# Shaping a minibinder against a DUF6455 protein

The starting design is a 93-residue minibinder that rests mainly two of its helices against a helical surface of the target, a DUF6455 domain-containing protein from Paracoccaceae. All structures and binding outcomes described here come from computer prediction, not from measurement.

Target sequence: MGLFSRISQSADLVHGMAARLGADVTNPILRNPDQGALDFRAMILRCSACTDQVGCANLQARCTHLENAPAYCLNKAEFDPPTT

Starting binder: SNAFDKISEDDLEEIIELIKNKSEDEVADRVLELFNDDREVIGAFIFMLFVKTGADLELGLALGYAAKHAKSRKELKRAIKAAARVIRNHLNN

Here is the predicted structure of the unmutated complex.
């Protein structure tokens, strides 16, 4: 239960963060399941190592839109677009 | 609850045998038939297949998520086929 709960919670946080940043993590999986699934898996694994999933969940609960992932997000490099 | 209550051990065993012996396309068609294209049930079923076979759980969660959020039968079938391929490769190791 704990491992599956942690993995499932991490997937929800990754999906929810992407949505707030204007992205969709499931569409890449559907377009190219082999590579897209591996990419999402990598994001889940990084999120599972996060020390502030509670803070991430709380941020998502109060904000429907974000310009950038929070500084503590281990997926920040994957989420944030290149700056000018 | 509802999704997991619709999935039997016999369903899992049947599909695992099909994965070993049939094409991904045939496997996906049978899964679609078993659950009447129900994305929620099929997403859960994909994850349970990975649990039962000992395949990569994070990958199973990713593919189940994709199936659950599929916007067409074609997308749903694509996710099932990918899951079948991953599990087949796992079983051959």
């Amino acid at each position: 239960m704990g491992l599956f709960s942690r993995i499932s919670q991490s997937a929800d946080l990754v999906h929810g963060m992407a949505a707030r940043l204007g992205a969709d993590v499931t569409n890449p999986i559907l377009r190219n399941p082999d590579q897209g699934a591996l990419d999402f898996r990598a994001m889940i694994l990084r999120c599972s190592a996060c020390t502030d999933q509670v803070g991430c969940a709380n941020l998502q609960a109060r904000c429907t839109h974000l310009e950038n992932a929070p500084a503590y997000c281990l997926n920040k490099a994957e989420f944030d677009p290149p700056t000018t | 609850s509802n999704a997991f209550d619709k999935i039997s051990e016999d369903d899992l065993e049947e599909i695992i045998e099909l994965i070993k012996n049939k094409s991904e396309d045939e496997v996906a068609d049978r899964v679609l038939e078993l659950f009447n294209d129900d994305r929620e049930v099929i997403g859960a079923f994909i994850f349970m297949l990975f649990v039962k076979t000992g395949a990569d759980l994070e990958l199973g969660l990713a593919l189940g998520y994709a199936a659950k959020h599929a916007k067409s039968r074609k997308e749903l079938k694509r996710a099932i086929k990918a899951a079948a391929r991953v599990i087949r490769n796992h079983l051959n190791n």

Binder helix 5 supplies most of the interface. Its Leu61, Ala62 and Tyr65 cover a hydrophobic patch formed by target Ile7, Ala11, Ala37 and Phe40. Helix 6 lies beside target Leu30 and Pro33. At the edges, binder Asp56 and Arg85 form salt bridges with target Arg41 and Asp34, respectively.

Each round edits the best binder so far, called the parent, and is judged against it.

## Helix 5 and its neighbours

Round 1 combines Y65Q, A66L and A70L. In the parent, Tyr65 lies against target Ala11, His15 and Phe40 and hydrogen-bonds to Asp12. Ala66 meets target Ile29 and Leu30, and Ala70, in a loop, grazes Leu30. The result is a large predicted loss, with no reliable placement of the binder. Removing a ring while crowding its neighbours may spoil the fit.

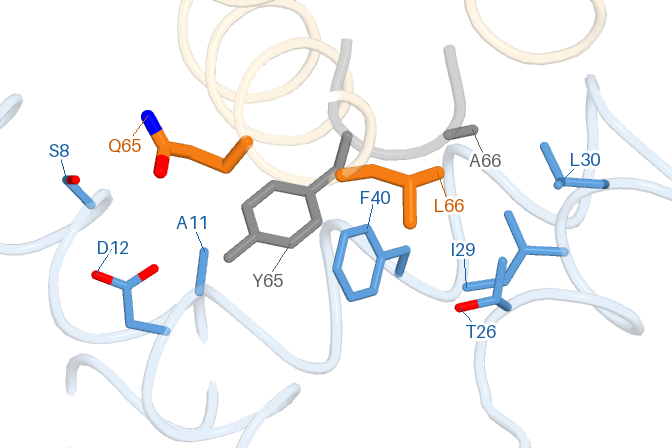
Y65Q and A66L near target Ala11, Asp12, Ile29, Leu30 and Phe40, with old side chains gray, new ones orange and target residues blue. Dashes in these pictures mark polar contacts in a single prediction; the text counts only contacts that most of the models share.

Round 2 makes A70Y, E75I and R85N. Ala70 and Glu75 border target Leu30, while Arg85 pairs with target Asp34. This variant is predicted to bind far more weakly, and its docking is uncertain. Added bulk in the loop or removal of the charge pair could be responsible.

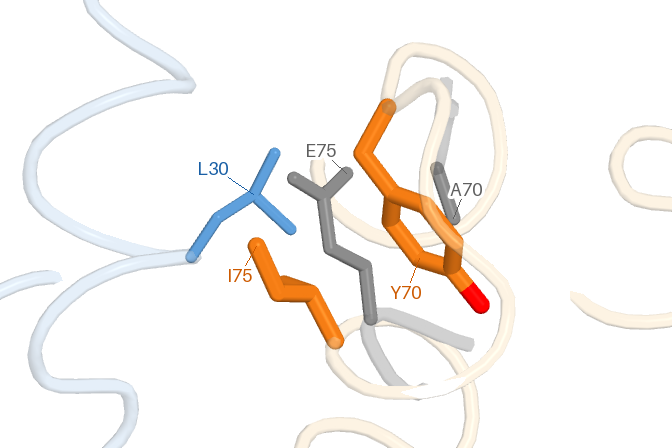
A70Y and E75I beside target Leu30.

Round 3 tries L59W, H69N and A82L. Leu59 touches target Ala37, Leu38 and Arg41, His69 touches Thr26, and Ala82 touches Pro33. Predicted binding falls sharply. No dependable complex emerges, so crowding by the two enlarged side chains is only a possibility.

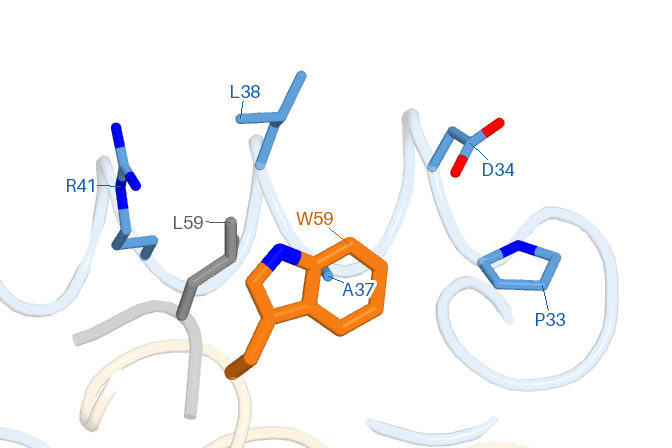
L59W among target Pro33, Asp34, Ala37, Leu38 and Arg41.

Round 4 brings E58D, L63F and R78Q. Glu58 lies along target Ile7, Arg41 and Leu45, and Leu63 meets Ala37. Arg78 rests on target Pro33 and hydrogen-bonds to the backbone of Leu30. A large predicted loss follows, leaving the starting design as the parent. The binding geometry is unresolved and cannot show which edit matters.

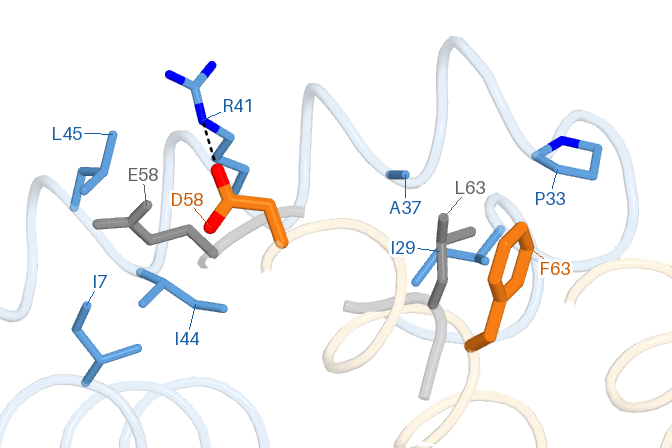
E58D and L63F near target Ile7, Ala37, Arg41 and Leu45.

Round 5 combines L59K, L61F and Y65F. Leu59 sits against target Ala37, Leu38 and Arg41, and Leu61 against Ile7 and Ala11. Tyr65 covers target Ala11, His15 and Phe40 while bonding to Asp12. The variant is predicted to bind more tightly and becomes the parent.

The binder shifts on the target. Lys59 forms a salt bridge with target Asp34, and Phe61 meets Ile7 and Phe40. Phe65 gives up the hydrogen bond but adds target Val25 and Thr26 to its contacts. Binder Glu58 takes over from Asp56 as the partner of target Arg41, Ala62 and Leu63 reach target Ile29, and Phe47 leaves target Phe4. A new charge pair and aromatic packing around Phe40 plausibly help, although the edits cannot be credited separately.

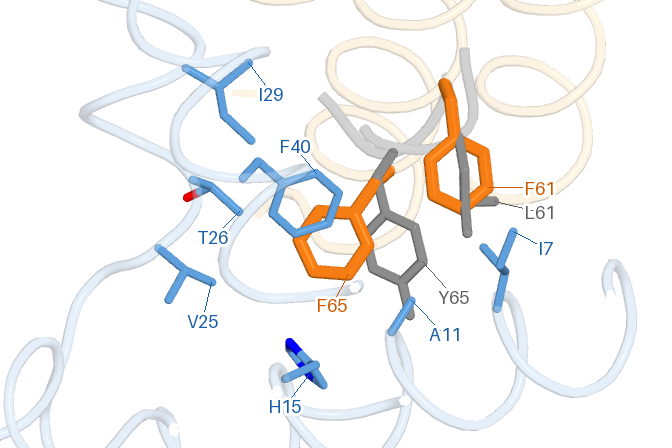
Y65F and L61F against target Ile7, Ala11, His15, Val25, Thr26 and Phe40.

## The alanines of helices 5 and 6

Round 6 makes the single edit A82G, where the alanine only brushes target Pro33. The outcome is a predicted loss. Gly82 holds no lasting contact, although binder Phe61 picks up target Ile44 and Leu63 picks up Pro33. Glycine probably costs both a little hydrophobic surface and some helix stability.

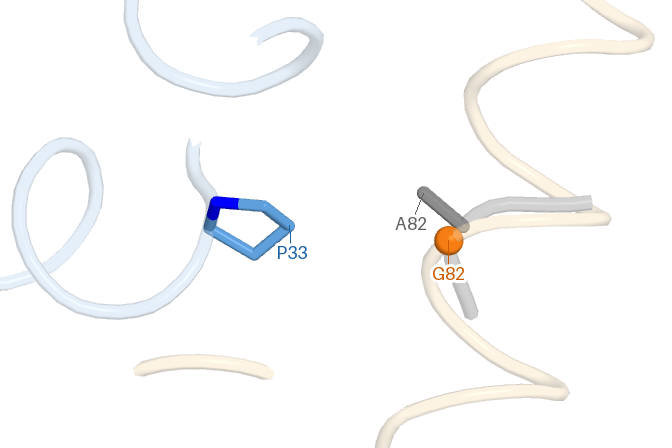
A82G opposite target Pro33.

Round 7 joins E58D, A62L and F65Y. Glu58 pairs with target Arg41, Ala62 nestles against Ile29 and Ala37, and Phe65 covers the patch around His15 and Phe40. Binding is predicted to be much weaker, with no trustworthy arrangement of the chains. Since the starting design accommodates Tyr65, suspicion falls more on the bulky leucine at the centre of the interface.

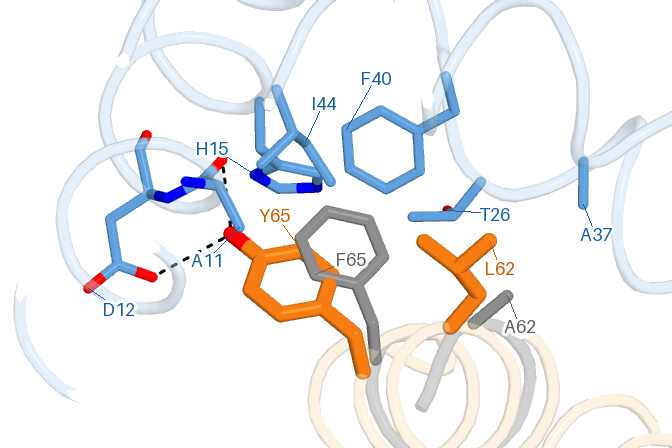
F65Y and A62L near target Ala11, His15, Ala37 and Phe40.

Round 8 tests A62V, A66I and R78L. Ala62 contacts target Ile29 and Ala37, and Ala66 contacts Thr26 and Leu30. In this parent, Arg78 hydrogen-bonds to target Asn27 and leans on Leu30. The predicted loss is large, and the binder finds no definite position. Beta-branched residues may fit poorly at these close helical sites, and a leucine side chain cannot replace the hydrogen bond.

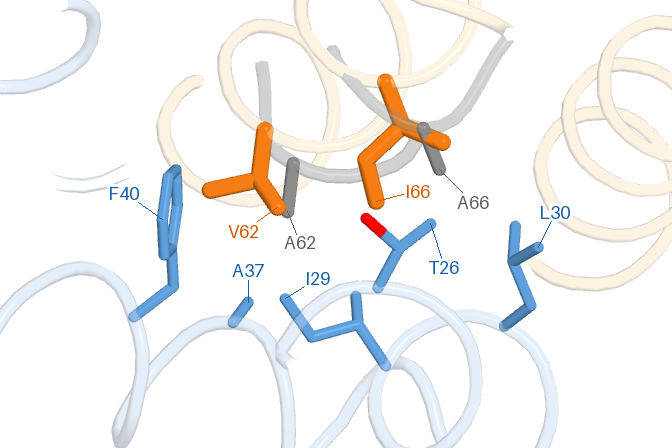
A62V and A66I facing target Thr26, Ile29, Leu30, Ala37 and Phe40.

Round 9 makes A62G, E75D and A82Y. Ala62 sits on target Ile29 and Ala37, Glu75 sits on Leu30, and Ala82 skims Pro33. Modelled binding weakens greatly, and no contacts can be assigned with confidence. Glycine may loosen helix 5, while tyrosine may be too large for the space beside Pro33.

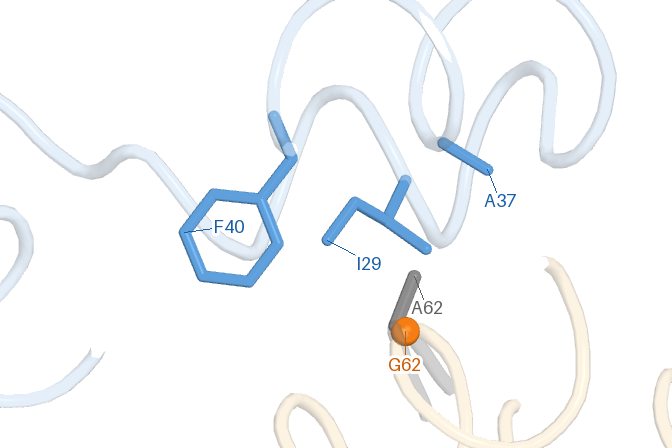
A62G beside target Ile29, Ala37 and Phe40.

Round 10 combines K59H, A62M and R78L. Lys59 pairs with target Asp34, Ala62 meets Ile29 and Ala37, and Arg78 bonds to Asn27. This too is a large predicted loss without a well-defined complex. Every replacement of Ala62 has accompanied such a loss, suggesting that a methyl group suits the site, though other edits are always present.

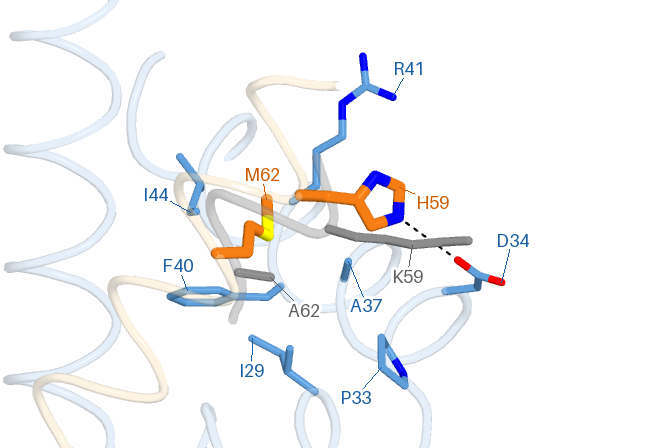
A62M and K59H near target Ile29, Asp34, Ala37 and Phe40.

Round 11 makes A82I alone, replacing the alanine at the fringe of target Pro33. The edit gives a predicted gain and is carried forward. Ile82 packs against both Leu30 and Pro33 of the target, and binder Arg78 gains a hydrogen bond to the Leu30 backbone. The larger aliphatic group probably fills space that alanine and glycine leave open. Leucine and tyrosine appeared here only alongside other edits, so their own effects remain unknown.

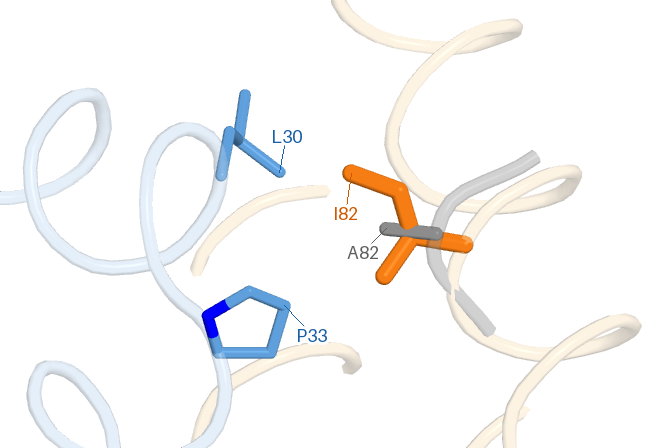
A82I beside target Leu30 and Pro33.

## Position 65 and the polar rim

Round 12 tries K59H, F65N and E75Y. Lys59 bridges to target Asp34, Phe65 spans Ala11, His15, Val25, Thr26 and Phe40, and Glu75 touches Leu30. The variant is predicted to bind far more weakly.

His59 offers target Asp34 a hydrogen bond in place of the salt bridge, Asn65 retains only Phe40, and Tyr75 stays on Leu30. Binder Ala62 and Ala66 also lose packing. A weaker charge interaction and the absence of a ring at position 65 are both plausible causes.

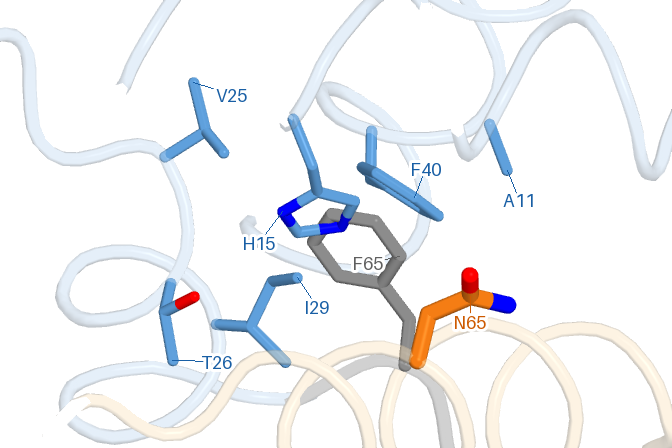
F65N among target Ala11, His15, Val25, Thr26 and Phe40.

Round 13 brings E58D, F65H and I82V. Glu58 pairs with target Arg41, Phe65 covers the same broad patch, and Ile82 rests on target Leu30 and Pro33. Predicted binding tightens, making this the new parent.

Asp58 and Val82 keep their predecessors' partners with shorter side chains. His65 touches just Ala11 and Phe40 on the target, but binder His69 gains a hydrogen bond to target Asp12, Phe61 reaches Ala11, and Lys59 reaches Pro33. Meanwhile binder Ala66 leaves target Thr26 and Leu30, and Lys71 loses a salt bridge to Asp24. The smaller residues may let their neighbours settle more favourably while preserving a ring against Phe40, but the gain belongs to the combination.

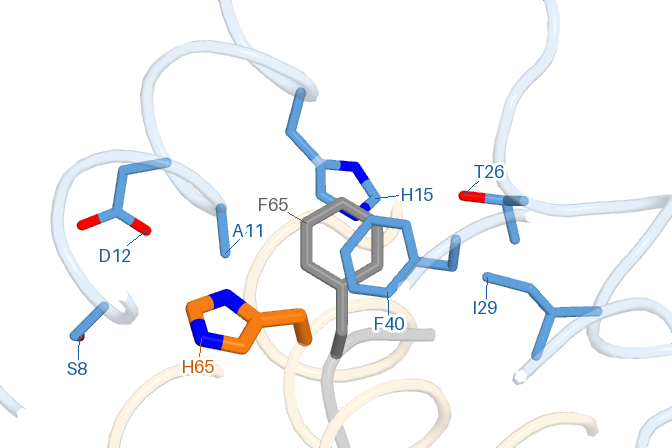
F65H near target Ala11, Asp12, His15 and Phe40.

Round 14 makes D58E, L63M and K68R. Asp58 and Lys68 form salt bridges with target Arg41 and Asp12, respectively, and Leu63 lies against Ile29. The result is a large predicted loss. Both bridges survive, Met63 only grazes target Ile29, Leu30 and Pro33, and binder Ala79 gains contact with Leu30. Looser packing by the flexible methionine may contribute, but these modest changes do not explain the size of the loss.

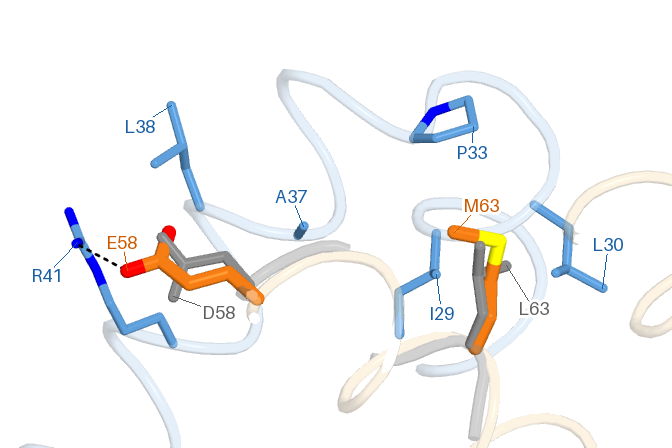
D58E and L63M near target Ile29, Leu30, Pro33 and Arg41.

Round 15 combines D58Q, H69S and R78H. Asp58 pairs with target Arg41, His69 bonds to Asp12 and touches His15, and Arg78 bonds to Asn27 while lying on Leu30. Computed binding is much weaker.

Gln58 keeps only a hydrogen bond to target Arg41, Ser69 bonds to His15 instead of Asp12, and His78 keeps Leu30 but not Asn27. Binder Lys59, Phe61 and Ala62 also shed contacts. Weakening several polar anchors together probably unsettles the packing between them.

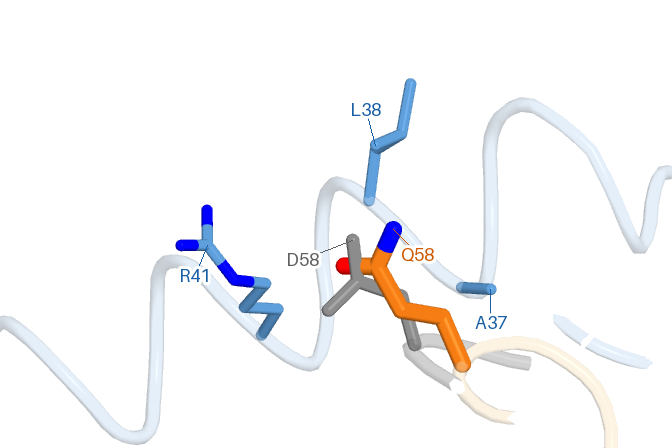
D58Q beside target Ala37, Leu38 and Arg41.

Round 16 tests D58N, E75R and A79Q. Asp58 holds target Arg41, Glu75 now touches Thr26, and Ala79 lightly meets Leu30. The predicted loss is large, and the parent stands.

Arg75 forms a salt bridge with target Asp24 and hydrogen bonds with Thr26 and Asn27, Gln79 lies on Leu30, and His65 bonds to His15. However, Asn58 trades the salt bridge to target Arg41 for a hydrogen bond, Lys68 loses its bridge to Asp12, and Ala62 leaves Phe40. The added contacts apparently cannot make up for those surrendered.

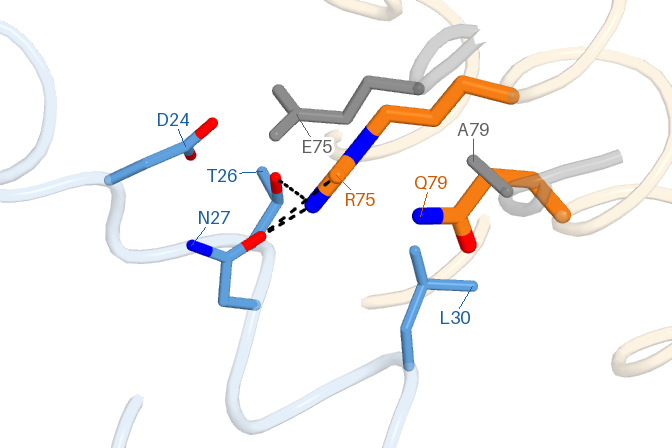
E75R and A79Q facing target Asp24, Thr26, Asn27 and Leu30.

## The whole interface

The best design comes from round 13 and is predicted to bind far more tightly than the start. It carries E58D, L59K, L61F, Y65H and A82V.

Final binder: SNAFDKISEDDLEEIIELIKNKSEDEVADRVLELFNDDREVIGAFIFMLFVKTGADLDKGFALGHAAKHAKSRKELKRAIKVAARVIRNHLNN

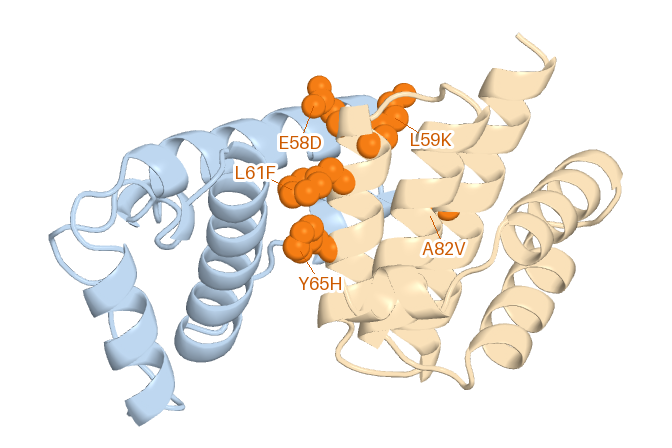
The final complex, with the target pale blue, the binder pale orange and side chains that differ from the start shown as orange spheres.

The predictions favor a closely fitted hydrophobic centre. Binder Phe61 covers target Ile7, Ala11, Phe40 and Ile44, a small Ala62 fits against Ile29, Ala37 and Phe40, and Leu63 rests on Ile29. Position 65 does best with a ring, histidine or phenylalanine, against target Phe40. On helix 6, isoleucine or valine at position 82 covers target Leu30 and Pro33. This is the only position tested by single edits, so the other preferences are less certain.

Around that centre, the predictions favor complementary polar groups: an acid at binder position 58 for target Arg41, Lys59 for target Asp34, Lys68 and His69 for target Asp12, and Arg78 for target Asn27. They argue against glycine at position 82, and against combinations that replace Ala62 or Leu63, enlarge Ala66, remove the ring at position 65 or neutralize the charged anchors.